# A nanobody against a Legionella anisa histidine kinase

Target, histidine kinase from Legionella anisa: MQKINEHTDLLKNKIDSIFKYAAQEKITEKPTDIHNLITEIISLFSYEIKHHKISLILNFQRNAPNFHIDRFQIRHVLFRLLKQCIHTVEKNKLHRAKLEIQTYMDKNTMRILIKSNFLINEEDFENELTYCHTFLDKDSGVLLAELFPHSICFQLKAFQQR

Starting nanobody, numbered sequentially along the chain: EVQLVESGGGQVETGGSLRLSCQASGSTFSEYLMAWFRQRPGKEREFVATILRSESITTYGSSVKGRFTISRDNAKSTVYLQMNSLKPEDTAVYYCYAMGPFSESWGQGTQVTVSS

All structures and binding changes here are computed, and none has been checked by measurement.

## CDR3 and CDR1

What does F to Y at position 102 do? The binder's F102 rests against target L113, and its backbone hydrogen-bonds to target Y104.

Prediction: The variant underperforms the starting template in silico and cannot be placed reliably. The contacts do not explain why one added hydroxyl costs anything.

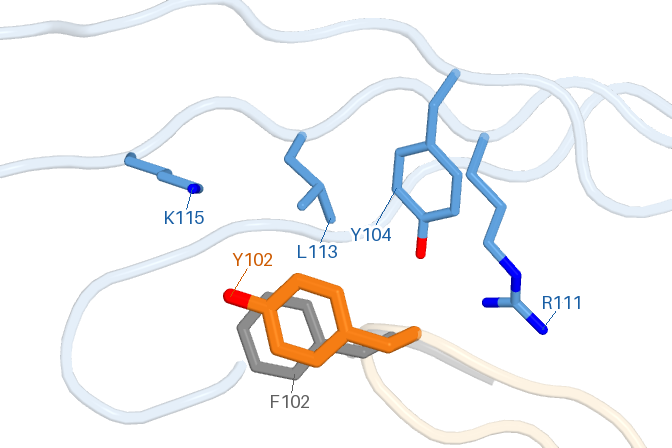
F to Y at position 102 near target Y104, R111, L113 and K115, with the old side chain gray, the new orange and the target blue. Only one of the repeated predictions is pictured each time, with dashes for its possible hydrogen bonds; the text follows the consensus of the predictions, so the two can differ.

How does L to M at position 33 fare? The leucine lies against target E146.

Prediction: It underperforms in silico, leaving the binding geometry uncertain. Flexible methionine may fill this spot less snugly than branched leucine.

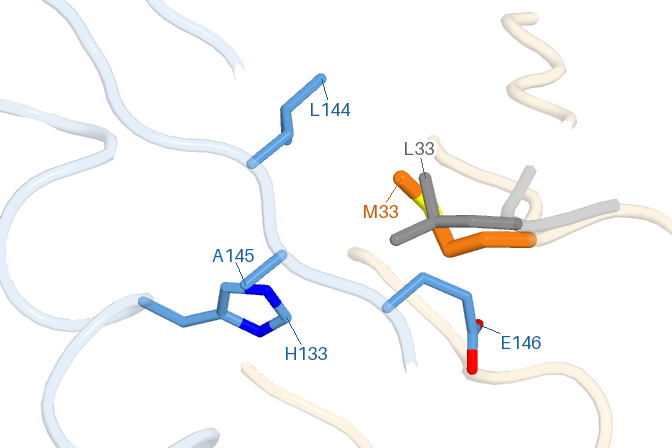
L to M at position 33, beside target H133, L144, A145 and E146.

What about F to L at position 102, replacing the ring that touches target L113?

Prediction: In silico, leucine underperforms, with no dependable placement. It may be too small to substitute for the ring. The starting sequence remains the template.

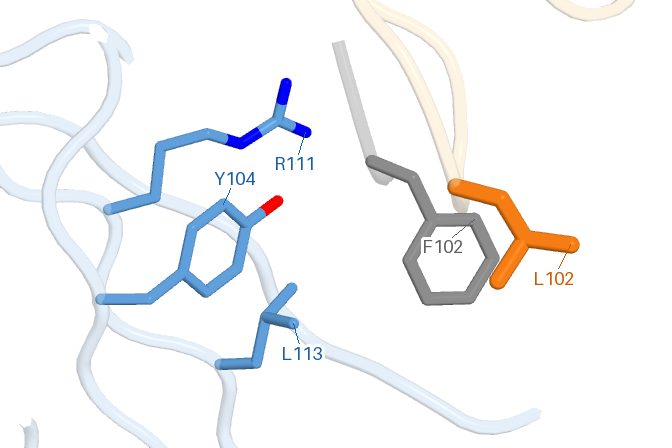
F to L at position 102, with target Y104, R111 and L113.

## Charged and polar contacts across the loops

What follows from E to N at position 31, S to R at 56, S to E at 103 and E to D at 104? Binder E31 grazes target F148, S56 hydrogen-bonds to target E122, the S103 backbone bonds to target R111, and E104 sits near the like-charged target D106.

Prediction: This variant outperforms the template in silico and replaces it. Binder R56 forms salt bridges with target E122 and E126, while the other edited positions keep their contacts. Elsewhere, binder L52 gains target L129 and F102 loses target L113. A positive charge plausibly suits the acidic helix, though no edit is isolated.

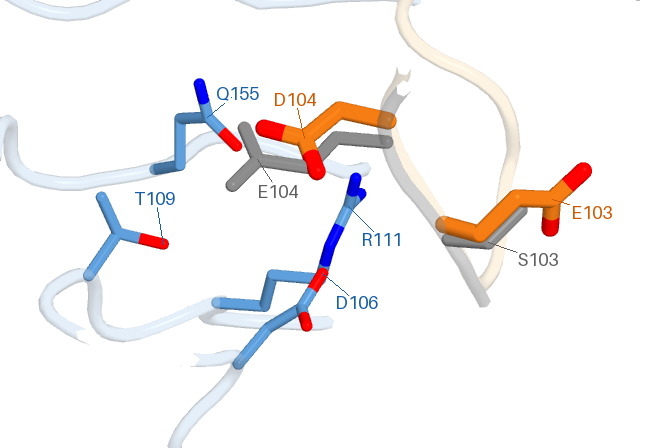
E to D at position 104 and S to E at 103, near target D106, T109, R111 and Q155.

What happens with L to G at position 52, R to S at 53, Y to K at 97 and D to T at 104? Binder L52 touches target L129, H133 and E146. R53 lies against target E146 and F148 and hydrogen-bonds with E146 and L147. Y97 contacts target L144 and Q155, and D104 neighbors target D106.

Prediction: The variant underperforms heavily in silico and finds no clear position. Shrinking residues 52 and 53 probably removes much packing, but the other edits could contribute.

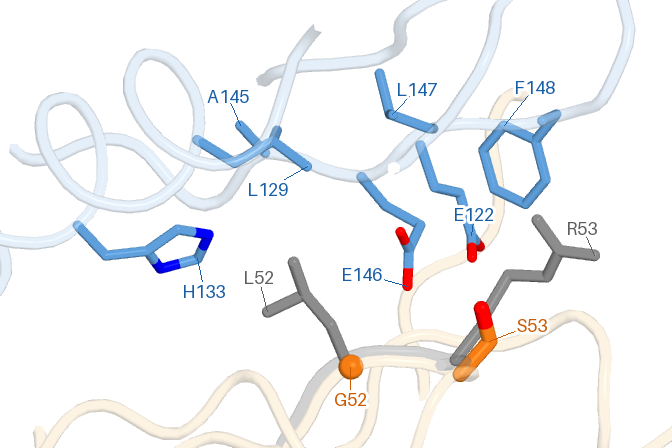
R to S at position 53 and L to G at 52, overlaid on the template's pose with target E122, L129, H133 and A145 through F148.

How do N to M at position 31, L to H at 52, E to Q at 103 and D to K at 104 combine? In order, the old residues brush target F148, nestle by L129, H133 and E146, bond to R111 through the backbone, and lie near D106.

Prediction: They underperform by a wide margin in silico, without a trustworthy complex. Polar histidine may suit target L129 poorly, and lysine could repel target R111.

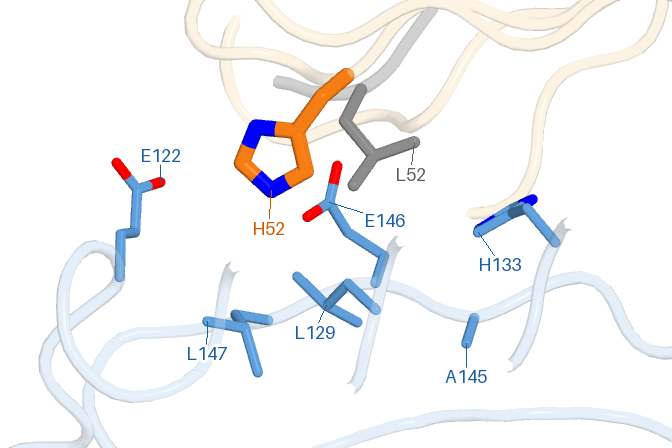
L to H at position 52, overlaid on the template's pose with target E122, L129, H133, A145, E146 and L147.

## CDR3 and CDR2 along the target's strands and helix

What does G to A at position 100 change? The glycine's backbone hydrogen-bonds to target R111.

Prediction: The variant ties in silico, so the template stays. The bond persists, binder T59 gains a hydrogen bond to target H133, and P101 and F102 gain contacts with target Y104, while binder M99 loses target A145. There seems to be room for a methyl group.

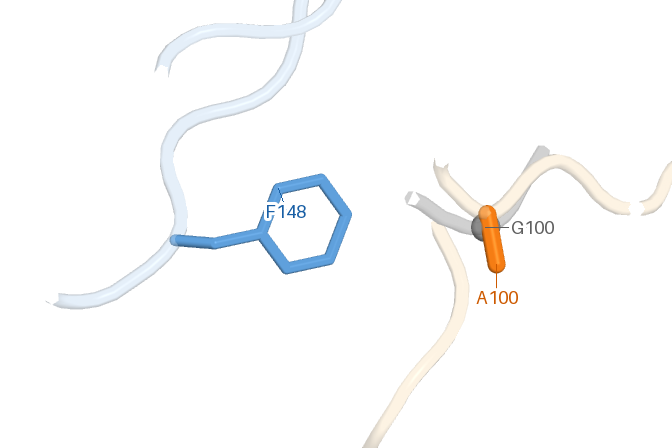
G to A at position 100, beside target F148.

What comes of R to F at position 53 and D to W at 104? Binder R53 engages target E146, L147 and F148, while D104 is close to target D106.

Prediction: In silico the pair underperforms severely, and its placement is unresolved. Phenylalanine lacks arginine's charge and side-chain hydrogen bonding, and tryptophan may crowd a polar site.

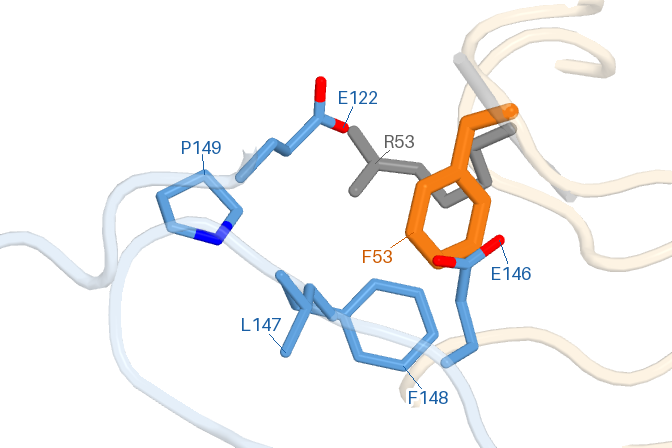
R to F at position 53, overlaid on the template's pose with target E122 and E146 through P149.

What is the effect of T to K at position 50, I to V at 57, Y to K at 97 and F to Y at 102? Binder T50 touches target H133, I57 meets E126 and L129, Y97 meets L144 and Q155, and F102 now only skims Y104, D106 and R111.

Prediction: This variant underperforms greatly in silico, with no convincing arrangement. Burying two lysines could be costly, although their effect cannot be separated from the rest.

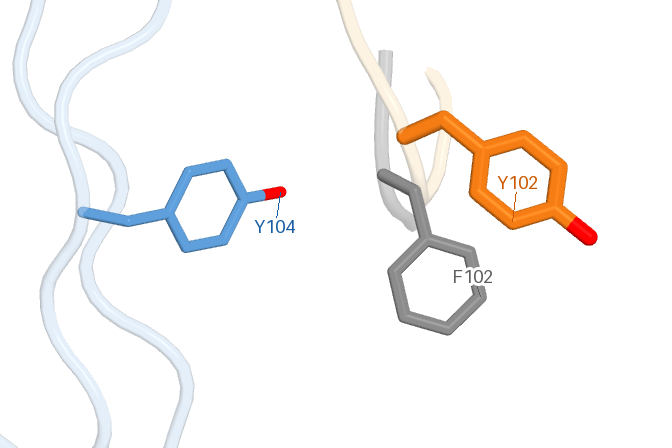
F to Y at position 102, overlaid on the template's pose with target Y104.

How does L to V at position 52 compare? The leucine contacts target L129, H133 and E146.

Prediction: Valine outperforms in silico and is carried forward. It keeps only target L129. Binder I57 shifts from target E126 to T130, while binder L33 loses target L144 and S62 loses target D137. A compact hydrophobic residue may let the loop settle more comfortably, but the contacts alone do not explain the gain.

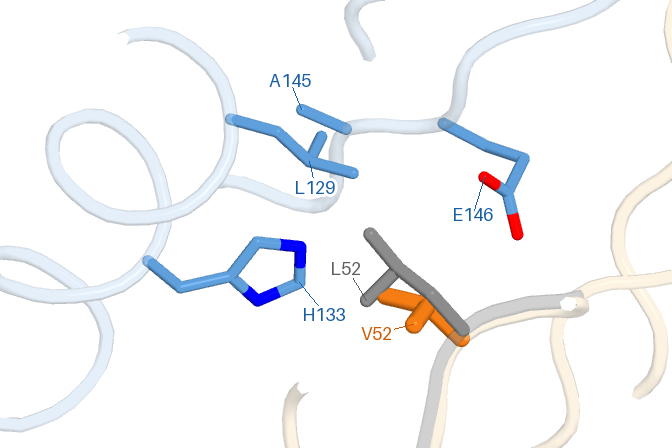
L to V at position 52, among target L129, H133, A145 and E146.

What about G to A at position 100 together with F to Y at 102? Their backbones bond to target R111 and Y104, respectively.

Prediction: The pair outperforms in silico and becomes the template. Binder A100 keeps its bond and touches target F148. Binder Y102 hydrogen-bonds to target Q102 and K115 and lies against Q102, Y104 and L113. Binder Y97 and M99 also reach target R111, and T59 bonds to target H133. Tyrosine suits this partly polar patch, yet neither edit helped alone in earlier templates, so the benefit probably depends on their pairing or the intervening edits.

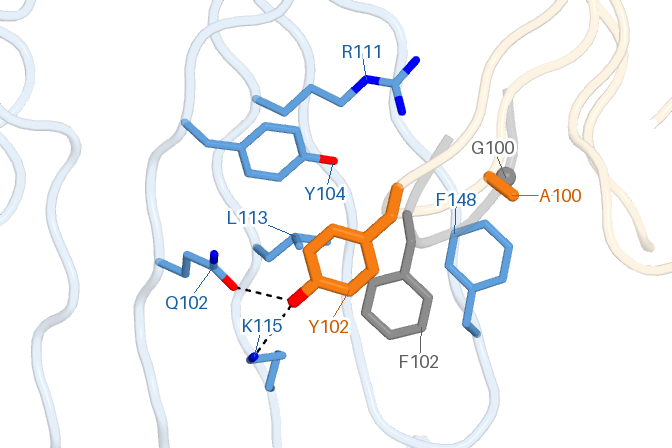
F to Y at position 102 and G to A at 100, with target Q102, Y104, R111, L113, K115 and F148.

## Salt bridges and neighboring packing

What do R to N at position 53 and D to V at 104 do? Binder R53 now adds a salt bridge with target E122 to its strand contacts, and D104 forms one with target R111.

Prediction: The variant underperforms sharply in silico and has no reliable orientation. Removing both charges is a likely cause.

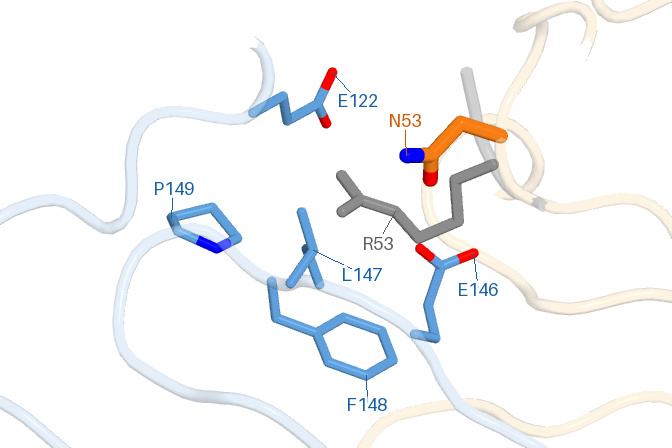
R to N at position 53, overlaid on the template's pose with target E122 and E146 through P149.

What results from R to N at position 53, I to V at 57, Y to M at 102 and E to D at 103? Binder R53 links target E122 with E146 through F148, and I57 touches L129 and T130. Y102 meets target Q102, Y104, L113 and K115, and the E103 backbone bonds to R111.

Prediction: Together they underperform markedly in silico, leaving the complex ill-defined. Asparagine cannot form the salt bridge, and methionine lacks tyrosine's ring and hydroxyl. Either could matter.

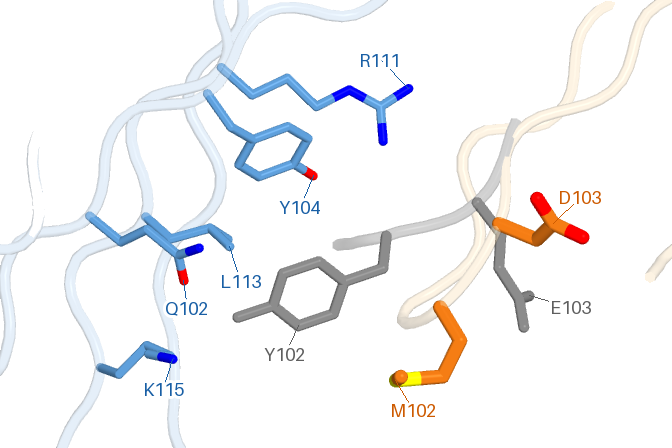
Y to M at position 102 and E to D at 103, overlaid on the template's pose with target Q102, Y104, R111, L113 and K115.

How do E to I at position 103 and D to Q at 104 fare? Both old residues engage target R111, through a backbone bond and a salt bridge respectively, and D104 also neighbors target D106.

Prediction: They underperform substantially in silico. Binder I103 keeps the backbone bond and Q104 hydrogen-bonds to target D106, but the salt bridge disappears, as does binder T59's bond to target H133. Negative charge near target R111 may be worth more than relieving repulsion from D106.

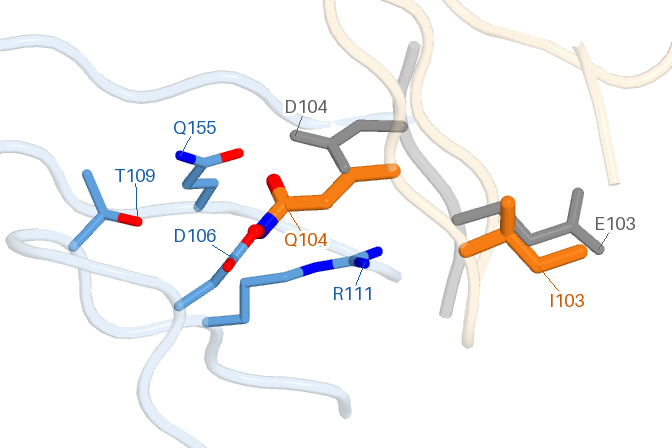
D to Q at position 104 and E to I at 103, near target D106, T109, R111 and Q155.

What happens with V to K at position 52 and I to V at 57? Both old residues touch target L129, with V52 also meeting E146 and I57 meeting T130.

Prediction: The variant underperforms by far in silico, with no credible placement. A long, charged residue and a shortened neighbor may disrupt the packing around target L129.

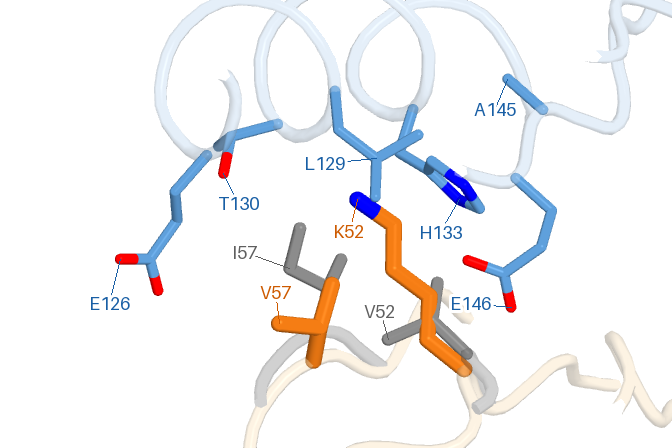
V to K at position 52 and I to V at 57, overlaid on the template's pose with target E126, L129, T130, H133, A145 and E146.

## What this target favors

The best design carries N31, V52, R56, A100, Y102, E103 and D104. It far outperforms the starting nanobody in silico, with a well-defined predicted interface.

Its sequence: EVQLVESGGGQVETGGSLRLSCQASGSTFSNYLMAWFRQRPGKEREFVATIVRSERITTYGSSVKGRFTISRDNAKSTVYLQMNSLKPEDTAVYYCYAMAPYEDSWGQGTQVTVSS

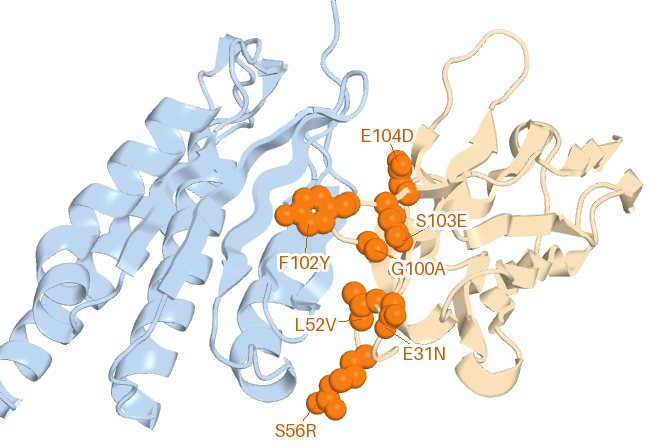
The final complex, with the target pale blue, the binder pale orange and side chains that differ from the start as orange spheres.

Along the target's helix, the predictions favor binder arginines at 53 and 56 facing E122 and E126, compact valine at 52 and isoleucine at 57 against L129, and threonine at 59 by H133. On the strands, they favor keeping binder L33 against target E146, and F37, Y97 and M99 around target L144.

In CDR3, the models favor backbone bonds to target R111 and Y104, alanine at 100 with tyrosine at 102 in the final context, and acidic residues at 103 and 104. They disfavor replacing binder R53, putting lysine into packed sites at 50, 52 or 97, and removing the negative charge beside target R111. These warnings come from combined edits, so each position's share remains uncertain.